# Designing a minibinder against a HAD family phosphatase: worked questions

The target is a HAD family phosphatase from the Parcubacteria group.

Target sequence: MVKAVLFDMDGLMVESEMLHYQAYKEVLVRLGVALTMEDYFAAWGSDKDMCMRFVEKFHTPISAAELLEQKNTLFRQVYIYKVTPQQGLLDLLRTLKESHYLLAVCSSSQMHEIEIVLKAIGARQFFDQVISAESVENGKPAPDCYLLTAQKLAVEPADCLVLEDAPKGVAAAKAAEMKCFAIPSTGLETADFSKADNIFKNLGEVTIEMINK

The binder is a minibinder of 93 residues.

Starting design: GEEVKERFERIKKIVEDVFKDSPEVKNLKVSYEEDRPNETDVEFESEDAEKVKEKIVEKAKELKKRLKEKIKGVEEVMMVYMLNNFHLKIIYR

Structure prediction before any mutation:
Amino acid sequence: MVKAVLFDMDGLMVESEMLHYQAYKEVLVRLGVALTMEDYFAAWGSDKDMCMRFVEKFHTPISAAELLEQKNTLFRQVYIYKVTPQQGLLDLLRTLKESHYLLAVCSSSQMHEIEIVLKAIGARQFFDQVISAESVENGKPAPDCYLLTAQKLAVEPADCLVLEDAPKGVAAAKAAEMKCFAIPSTGLETADFSKADNIFKNLGEVTIEMINK
Amino acid sequence: GEEVKERFERIKKIVEDVFKDSPEVKNLKVSYEEDRPNETDVEFESEDAEKVKEKIVEKAKELKKRLKEKIKGVEEVMMVYMLNNFHLKIIYR
């Protein structure tokens, strides 16, 4: 029987793609560049790849690394407070809390950023543990972050369900010998989630019955 | 060159065929940039993105399958949307 539900944060709990676009747009406007959604999507990928593509396309007077640093600084100062919950998140959290599951968040973000996000989306009060896995020895797809989270909850991995949005996270949960549901994030909907125990379109489709199957 | 354009036209035909019976898809545009010959961009609009996202994901999976069968080196079909604007990025080697 599942006793604990472990949430990845980025991509799973929050919708932030528009905010990243707005942060890039604001930084680039300061450099004399009018970024369009079309430009953003054509460059879409990892933040590193996007910044390299923007510098190349627009001939910015700063490096890709400096562009990324400026965007991340602006995001952390302004846009992180504007994140919104993914569809179905708050209803699922209420249901799980009423059913007496232990709840944890595990994110590679810094602790203060995790706390800001959880407060901004109205979710902080649901969680028994908030884990910043920034300093774990081996990042996903290694199981380190989820094993740490189970340890902090004082539960066995076999009693944990992980909710994840990305194939590397699913691999981490399965390497930790945990049950894992996938809710693919933007850009990952066509990726290989075959290792997940179930795949859902959004968090609202997750039920207590499905958790205990 | 000619190989890049010929591959693009084959990809474009497959995209258009996958979406031909999709009334939720408006203003379909298929393009590529000369300096990124291994990427093809598919753009379209939908009036109710949240309501139709599931159908579009299913079409994107169908597209990925057909592209992998018919076009050498296709690796990914990625989808992103904001508001009512959808973007698929087809990546191949």

The structures and binding outcomes here are all computed estimates; none has been measured in a laboratory.

The starting design sits on two neighboring parts of the target: a helical surface running from E17 to E56, and loops around W44 to K48 and T186 to K201. The binder's third strand lies at the center. Its M82 packs among the target's E17, M18, Y21, M37, Y40 and F41, while the backbones of V77 and M79 hydrogen-bond to the target's T190 and G187. The binder's second helix lies along the target's E189, T190 and K201. Charged binder residues line the edges, with K29 facing the target's E38 and E39 facing its R53.

Each candidate below is compared with the reference, meaning the best design so far. The first reference is the starting design.

## E to V at position 54, V to A at position 57

Q: Both changes fall on the binder's second helix, one swapping a charged side chain for an apolar one, the other trimming an apolar one. How does the candidate fare?

A: The modelled interaction gets weaker, so the reference stays. In the reference, E54 packs on the target's K201 and forms a salt bridge with it, and V57 packs on the target's E189. Neither new side chain is placed confidently, so its contacts can't be described. Charge and bulk are lost together, and this candidate can't say which matters.

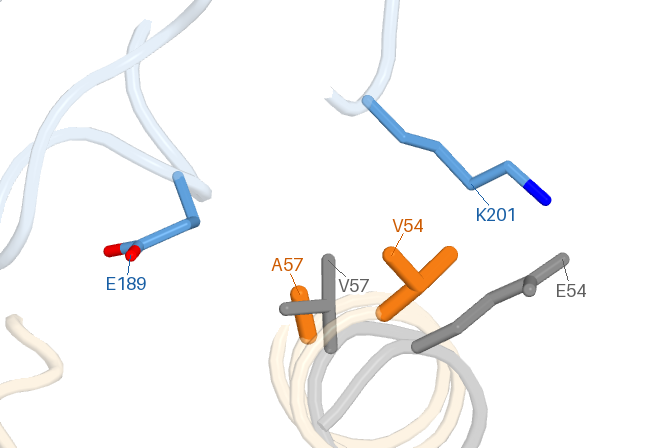
Close-up of E to V at position 54 and V to A at position 57, with the old side chains gray, the new ones orange, and the target's E189 and K201 blue. In every panel, a dashed line is a polar contact in that particular model; the discussion ignores those that don't recur across predictions.

## K to A at position 29, E to D at position 50

Q: K29 is on the binder's first strand and E50 on its second helix. What follows from shortening both?

A: Predicted affinity is about the same, and the reference is kept. K29 forms a salt bridge with the target's E38, which A29 can't do. E50 has no steady contact with the target, and neither does D50. The salt bridge may be worth little here, though with two changes made together a small offsetting effect can't be excluded.

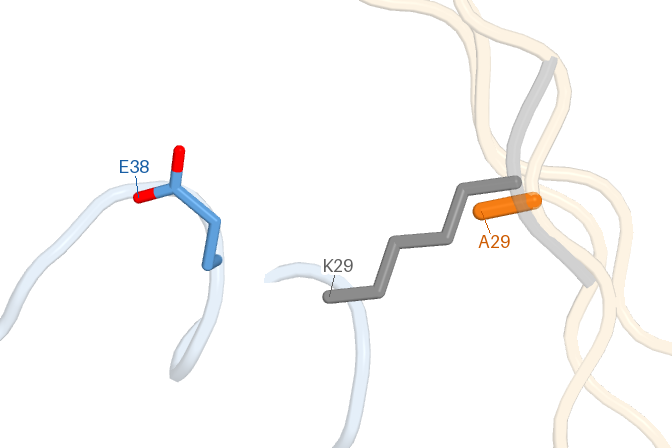
Close-up of K to A at position 29, with the target's E38.

## V to L at position 80

Q: Position 80 is in the middle of the binder's third strand. What does one slightly larger apolar side chain do?

A: This change is expected to help, and L80 joins the reference. V80 packs on the target's F41, W44 and T186, and L80 packs on the same three. The gain probably comes from leucine's greater apolar surface, which suits the two aromatic residues.

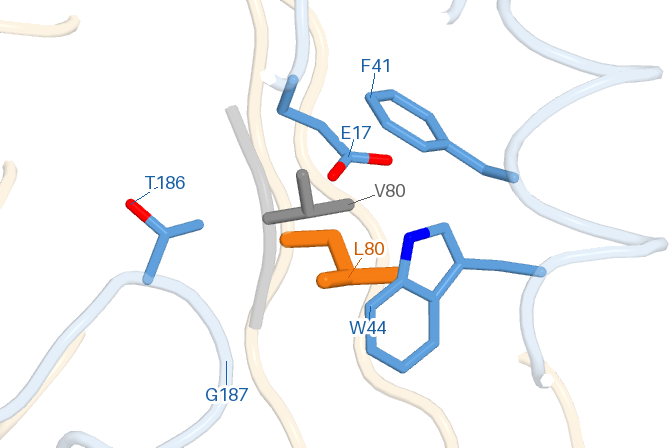
Close-up of V to L at position 80, with the target's E17, F41, W44, T186 and G187.

## R to Y at position 36

Q: Position 36 is in a binder loop. What if its positive charge gives way to an aromatic ring?

A: Predicted affinity is higher, and the new reference carries Y36 along with L80. R36 packs on the target's R53 despite their like charges. Y36 still packs on R53 and also reaches the target's K48. Nearby, the binder's E33 gains a salt bridge with R53, and E39 gains a hydrogen bond to the target's S46. Removing a positive charge from a positively charged patch is a likely reason.

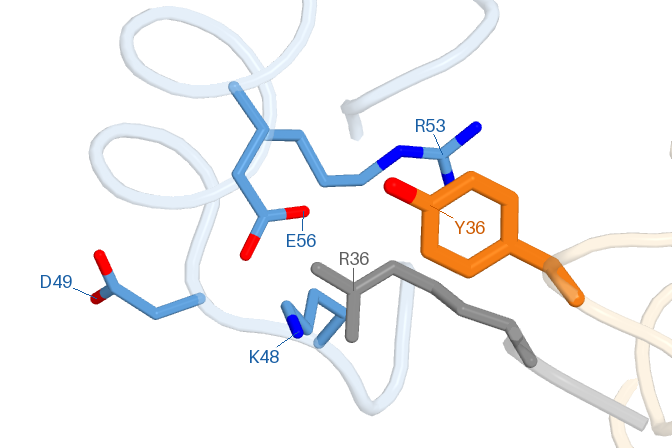
Close-up of R to Y at position 36, with the target's K48, D49, R53 and E56.

## M to Y at position 79

Q: M79 is on the third strand, next to L80. Does a large aromatic side chain serve better there?

A: It is expected to hurt, and M79 stays. The new contacts look generous: Y79 packs on the target's T186, G187 and E189 and hydrogen-bonds to E189. Yet the backbone-to-backbone hydrogen bond between position 79 and the target's G187 is gone. So are the binder's E39 bond to the backbone of D47, E54's packing on K201 and M78's packing on G187. Tyrosine's bulk may cost more in displaced contacts than it brings.

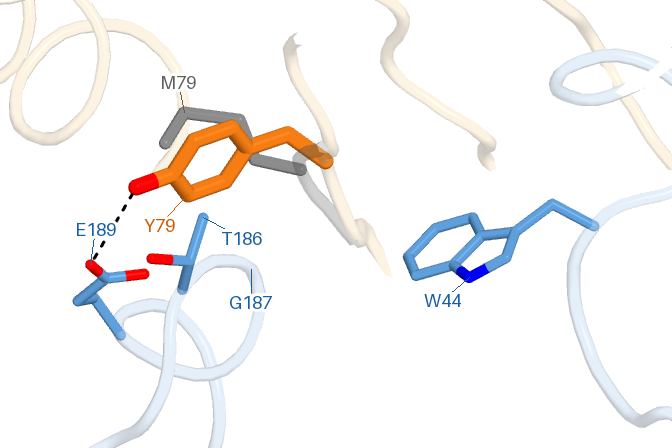
Close-up of M to Y at position 79, with the target's W44, T186, G187 and E189.

## K to Y at position 61

Q: K61 is on the second helix, facing the target's second loop region. What does a ring in place of a flexible charged chain change?

A: Very little: the modelled interaction is essentially as strong as before, and K61 remains in the reference. Both side chains pack on the target's T190. The position seems tolerant, perhaps because either one can cover this small residue.

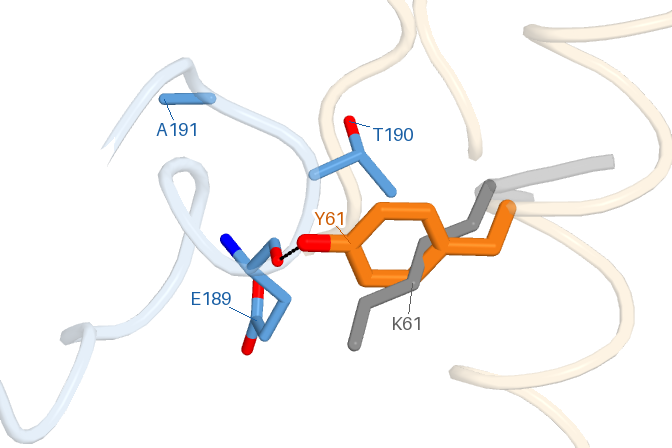
Close-up of K to Y at position 61, with the target's E189, T190 and A191.

## N to D at position 85

Q: N85 is on the binder's fourth strand. Does adding a negative charge at nearly the same size matter?

A: Not noticeably. Predicted affinity holds level and the reference keeps N85. Both side chains pack on the target's F41. Their similar size probably explains the similar result.

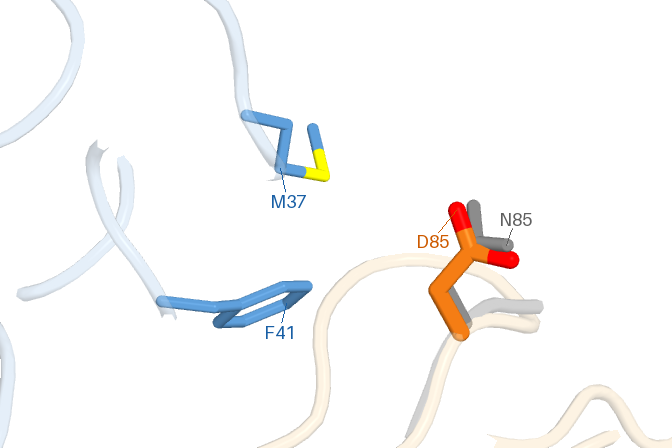
Close-up of N to D at position 85, with the target's M37 and F41.

## K to R at position 89

Q: K89 is also on the fourth strand. Is arginine, with the same charge but more bulk, an even trade?

A: No, the modelled interaction gets much weaker, and K89 stays. K89 hydrogen-bonds to the backbone of the target's A42 and packs on G45, with R53's like charge nearby. R89 keeps the bond to A42 and adds one to the backbone of W44, but loses the packing on G45. The surroundings suffer too: E33 loses its salt bridge with R53, Y36 its packing on K48, and E39 its hydrogen bond to S46. Arginine's extra size may disturb this crowded corner.

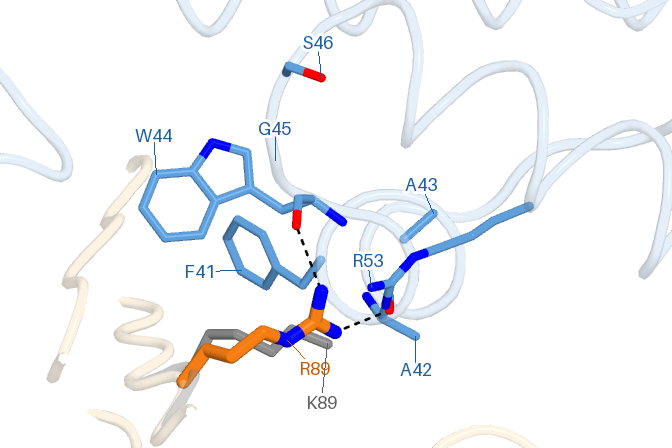
Close-up of K to R at position 89, with the target's F41, A42, A43, W44, G45, S46 and R53.

## Y to D at position 36

Q: The loop position returns. Would a negative charge suit the target's K48 and R53 better than a ring?

A: The change is expected to hurt, so Y36 stays. D36 does form a salt bridge with R53, but the packing on K48 and R53 disappears and E33 loses its own salt bridge with R53. E39 also ends up near the like charge of the target's D47. One salt bridge seems to replace another, while the small, charged side chain covers less of the surface.

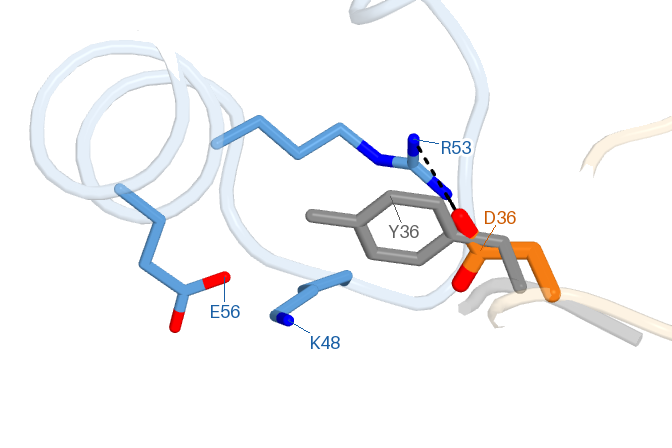
Close-up of Y to D at position 36, with the target's K48, R53 and E56.

## V to N at position 77

Q: V77 begins the run of third-strand contacts. Can a polar side chain stand in for it?

A: Predicted affinity is far lower, and V77 stays. Its listed contact is a hydrogen bond from its own backbone to the target's T190. N77 isn't placed confidently, so the fate of that bond is unclear. The contacts alone don't explain so large a drop.

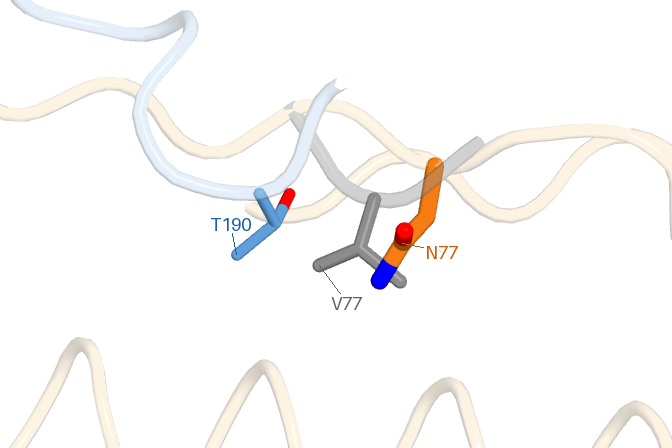
Close-up of V to N at position 77, with the target's T190.

## E to L at position 54

Q: Here position 54 changes alone, from charged to apolar. What becomes of the binding?

A: It is predicted to stay about the same, and E54 remains in the reference. The salt bridge with the target's K201 is lost, but L54 still packs on K201. Packing may make up for the lost charge pair. The earlier pair, V54 with A57, did worse, so losing this salt bridge need not be what harmed it.

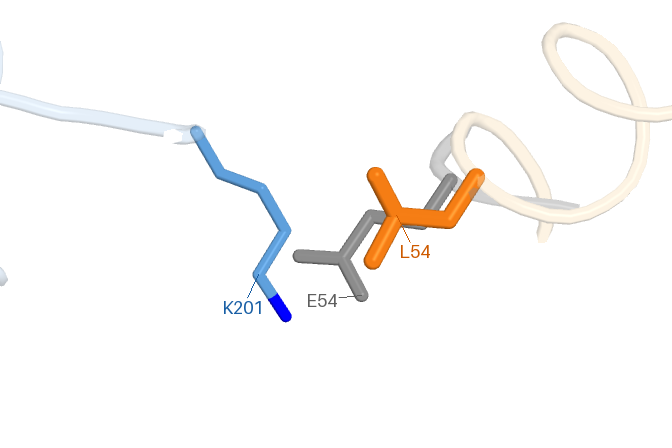
Close-up of E to L at position 54, with the target's K201.

## R to N at position 93

Q: R93 is the binder's last residue. Does its charge matter so near the chain's end?

A: It appears to, since the modelled interaction gets weaker without it; R93 is kept. R93 forms a salt bridge with the target's D47, while N93 has no steady contact with the target. E39 also loses its hydrogen bond to S46. The likely cause is the loss of a positive charge facing D47.

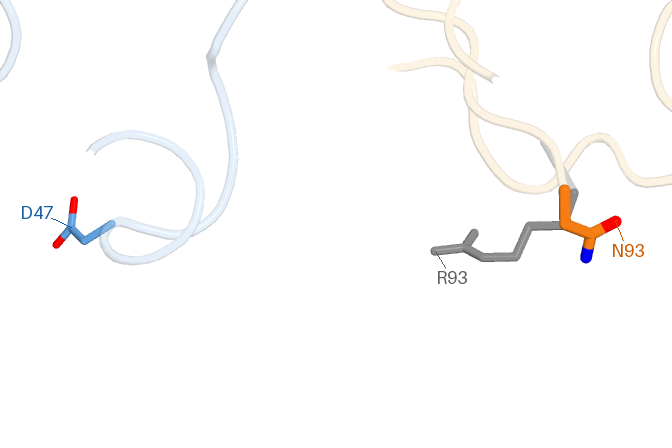
Close-up of R to N at position 93, with the target's D47.

## K to R at position 64, K to S at position 89

Q: One change is on the second helix, the other on the fourth strand. What does the pair do?

A: It is expected to hurt badly, and both lysines stay. K64 packs on the target's T190 and hydrogen-bonds to its backbone; K89 bonds to the backbone of A42 and packs on G45. Neither replacement is placed confidently. Serine is too short to replace lysine's reach, which may contribute, but the share due to R64 is unknown.

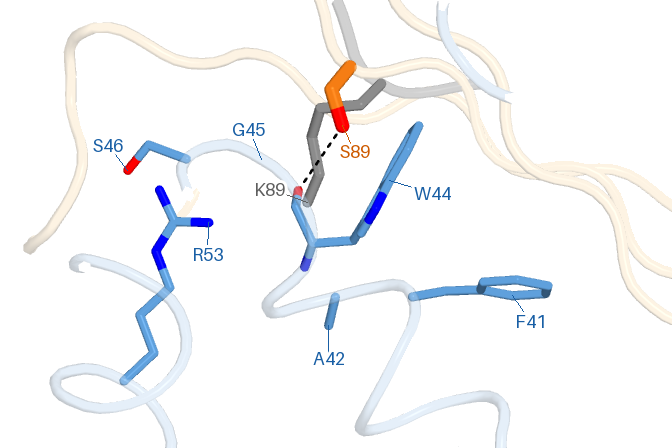
Close-up of K to S at position 89, with the target's F41, A42, W44, G45, S46 and R53.

## M to K at position 78

Q: M78 is on the third strand, beside the target's W44. Can a charged side chain take its place?

A: Yes: predicted affinity is higher, and K78 enters the reference. M78 packs on the target's W44, G45 and G187. K78 still packs on W44 and G45, and adds a hydrogen bond to the backbone of G45. Lysine probably helps by pairing a long chain that can pack with a polar end that can bond.

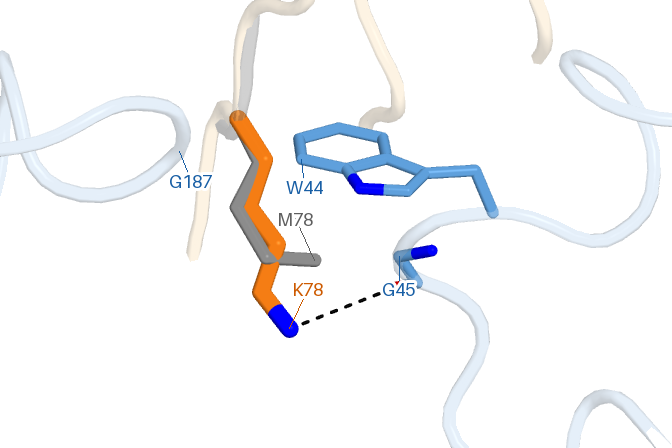
Close-up of M to K at position 78, with the target's W44, G45 and G187.

## Y to I at position 36, E to D at position 43

Q: The loop ring becomes a smaller apolar side chain, while an acid on the second strand gets shorter. What is the joint result?

A: The modelled interaction gets stronger, and both changes are carried forward. Y36 packs on the target's K48 and R53 and hydrogen-bonds to E56; I36 keeps the packing without that bond. E43 lies near the like charge of the target's E38, whereas D43 makes only a marginal contact with F41. Easing that repulsion may help, but the two changes are not separated. Elsewhere, N85 gains packing on M37, and H87 a hydrogen bond to the backbone of F41.

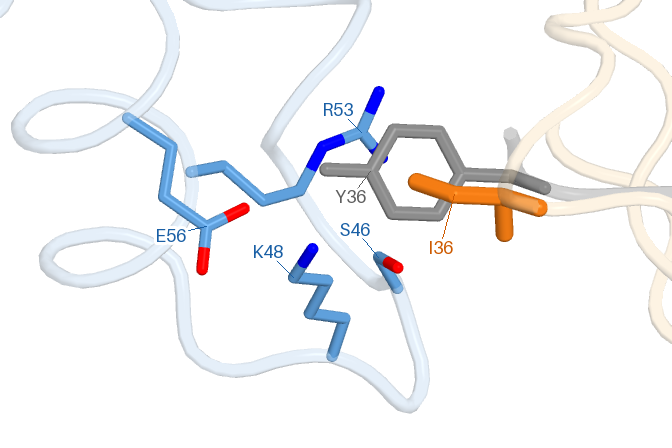
Close-up of Y to I at position 36, with the target's S46, K48, R53 and E56.

## The final design

The last reference is the overall best. It differs from the starting design by I36, D43, K78 and L80, and its predicted affinity is far higher.

Final design: GEEVKERFERIKKIVEDVFKDSPEVKNLKVSYEEDIPNETDVDFESEDAEKVKEKIVEKAKELKKRLKEKIKGVEEVKMLYMLNNFHLKIIYR

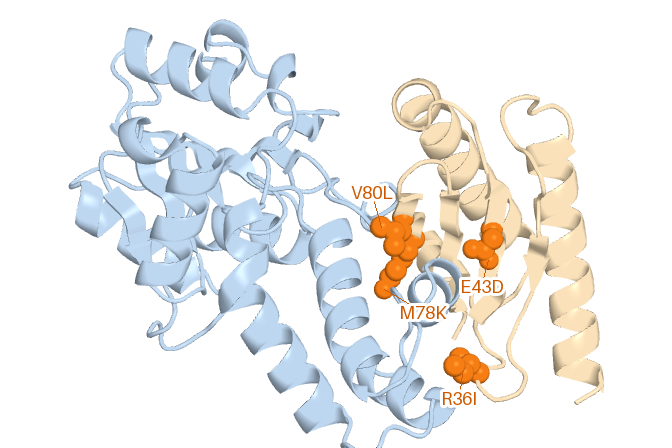
The whole final complex, with the target pale blue, the binder pale orange, and the side chains that differ from the start as orange spheres.

## What this target wants from a binder

The predictions favor an apolar center. Leucine at position 80 does better than valine against the target's F41 and W44, and M82, never varied, fills the neighboring pocket. At position 78, lysine improves on methionine by packing on W44 while bonding to the backbone of G45.

Beside K48 and R53, position 36 favors an uncharged side chain that packs. Tyrosine beats both arginine and aspartate; isoleucine also does well, though it was tested only together with D43.

Lysine is the safest choice at position 89, since arginine alone is much worse and serine fails in a pair. Position 93 wants a positive charge for D47. Keep V77 and M79, where the replacements tried, asparagine and tyrosine, are expected to hurt.

Positions 61 and 85 tolerate the changes tried, and position 54 accepts leucine. The roles of K29, V57 and K64 remain less certain, because each changed only alongside another residue. Above all, avoid judging a change by its new contacts alone: Y79, R89 and D36 all gain some, yet weaken the predicted binding.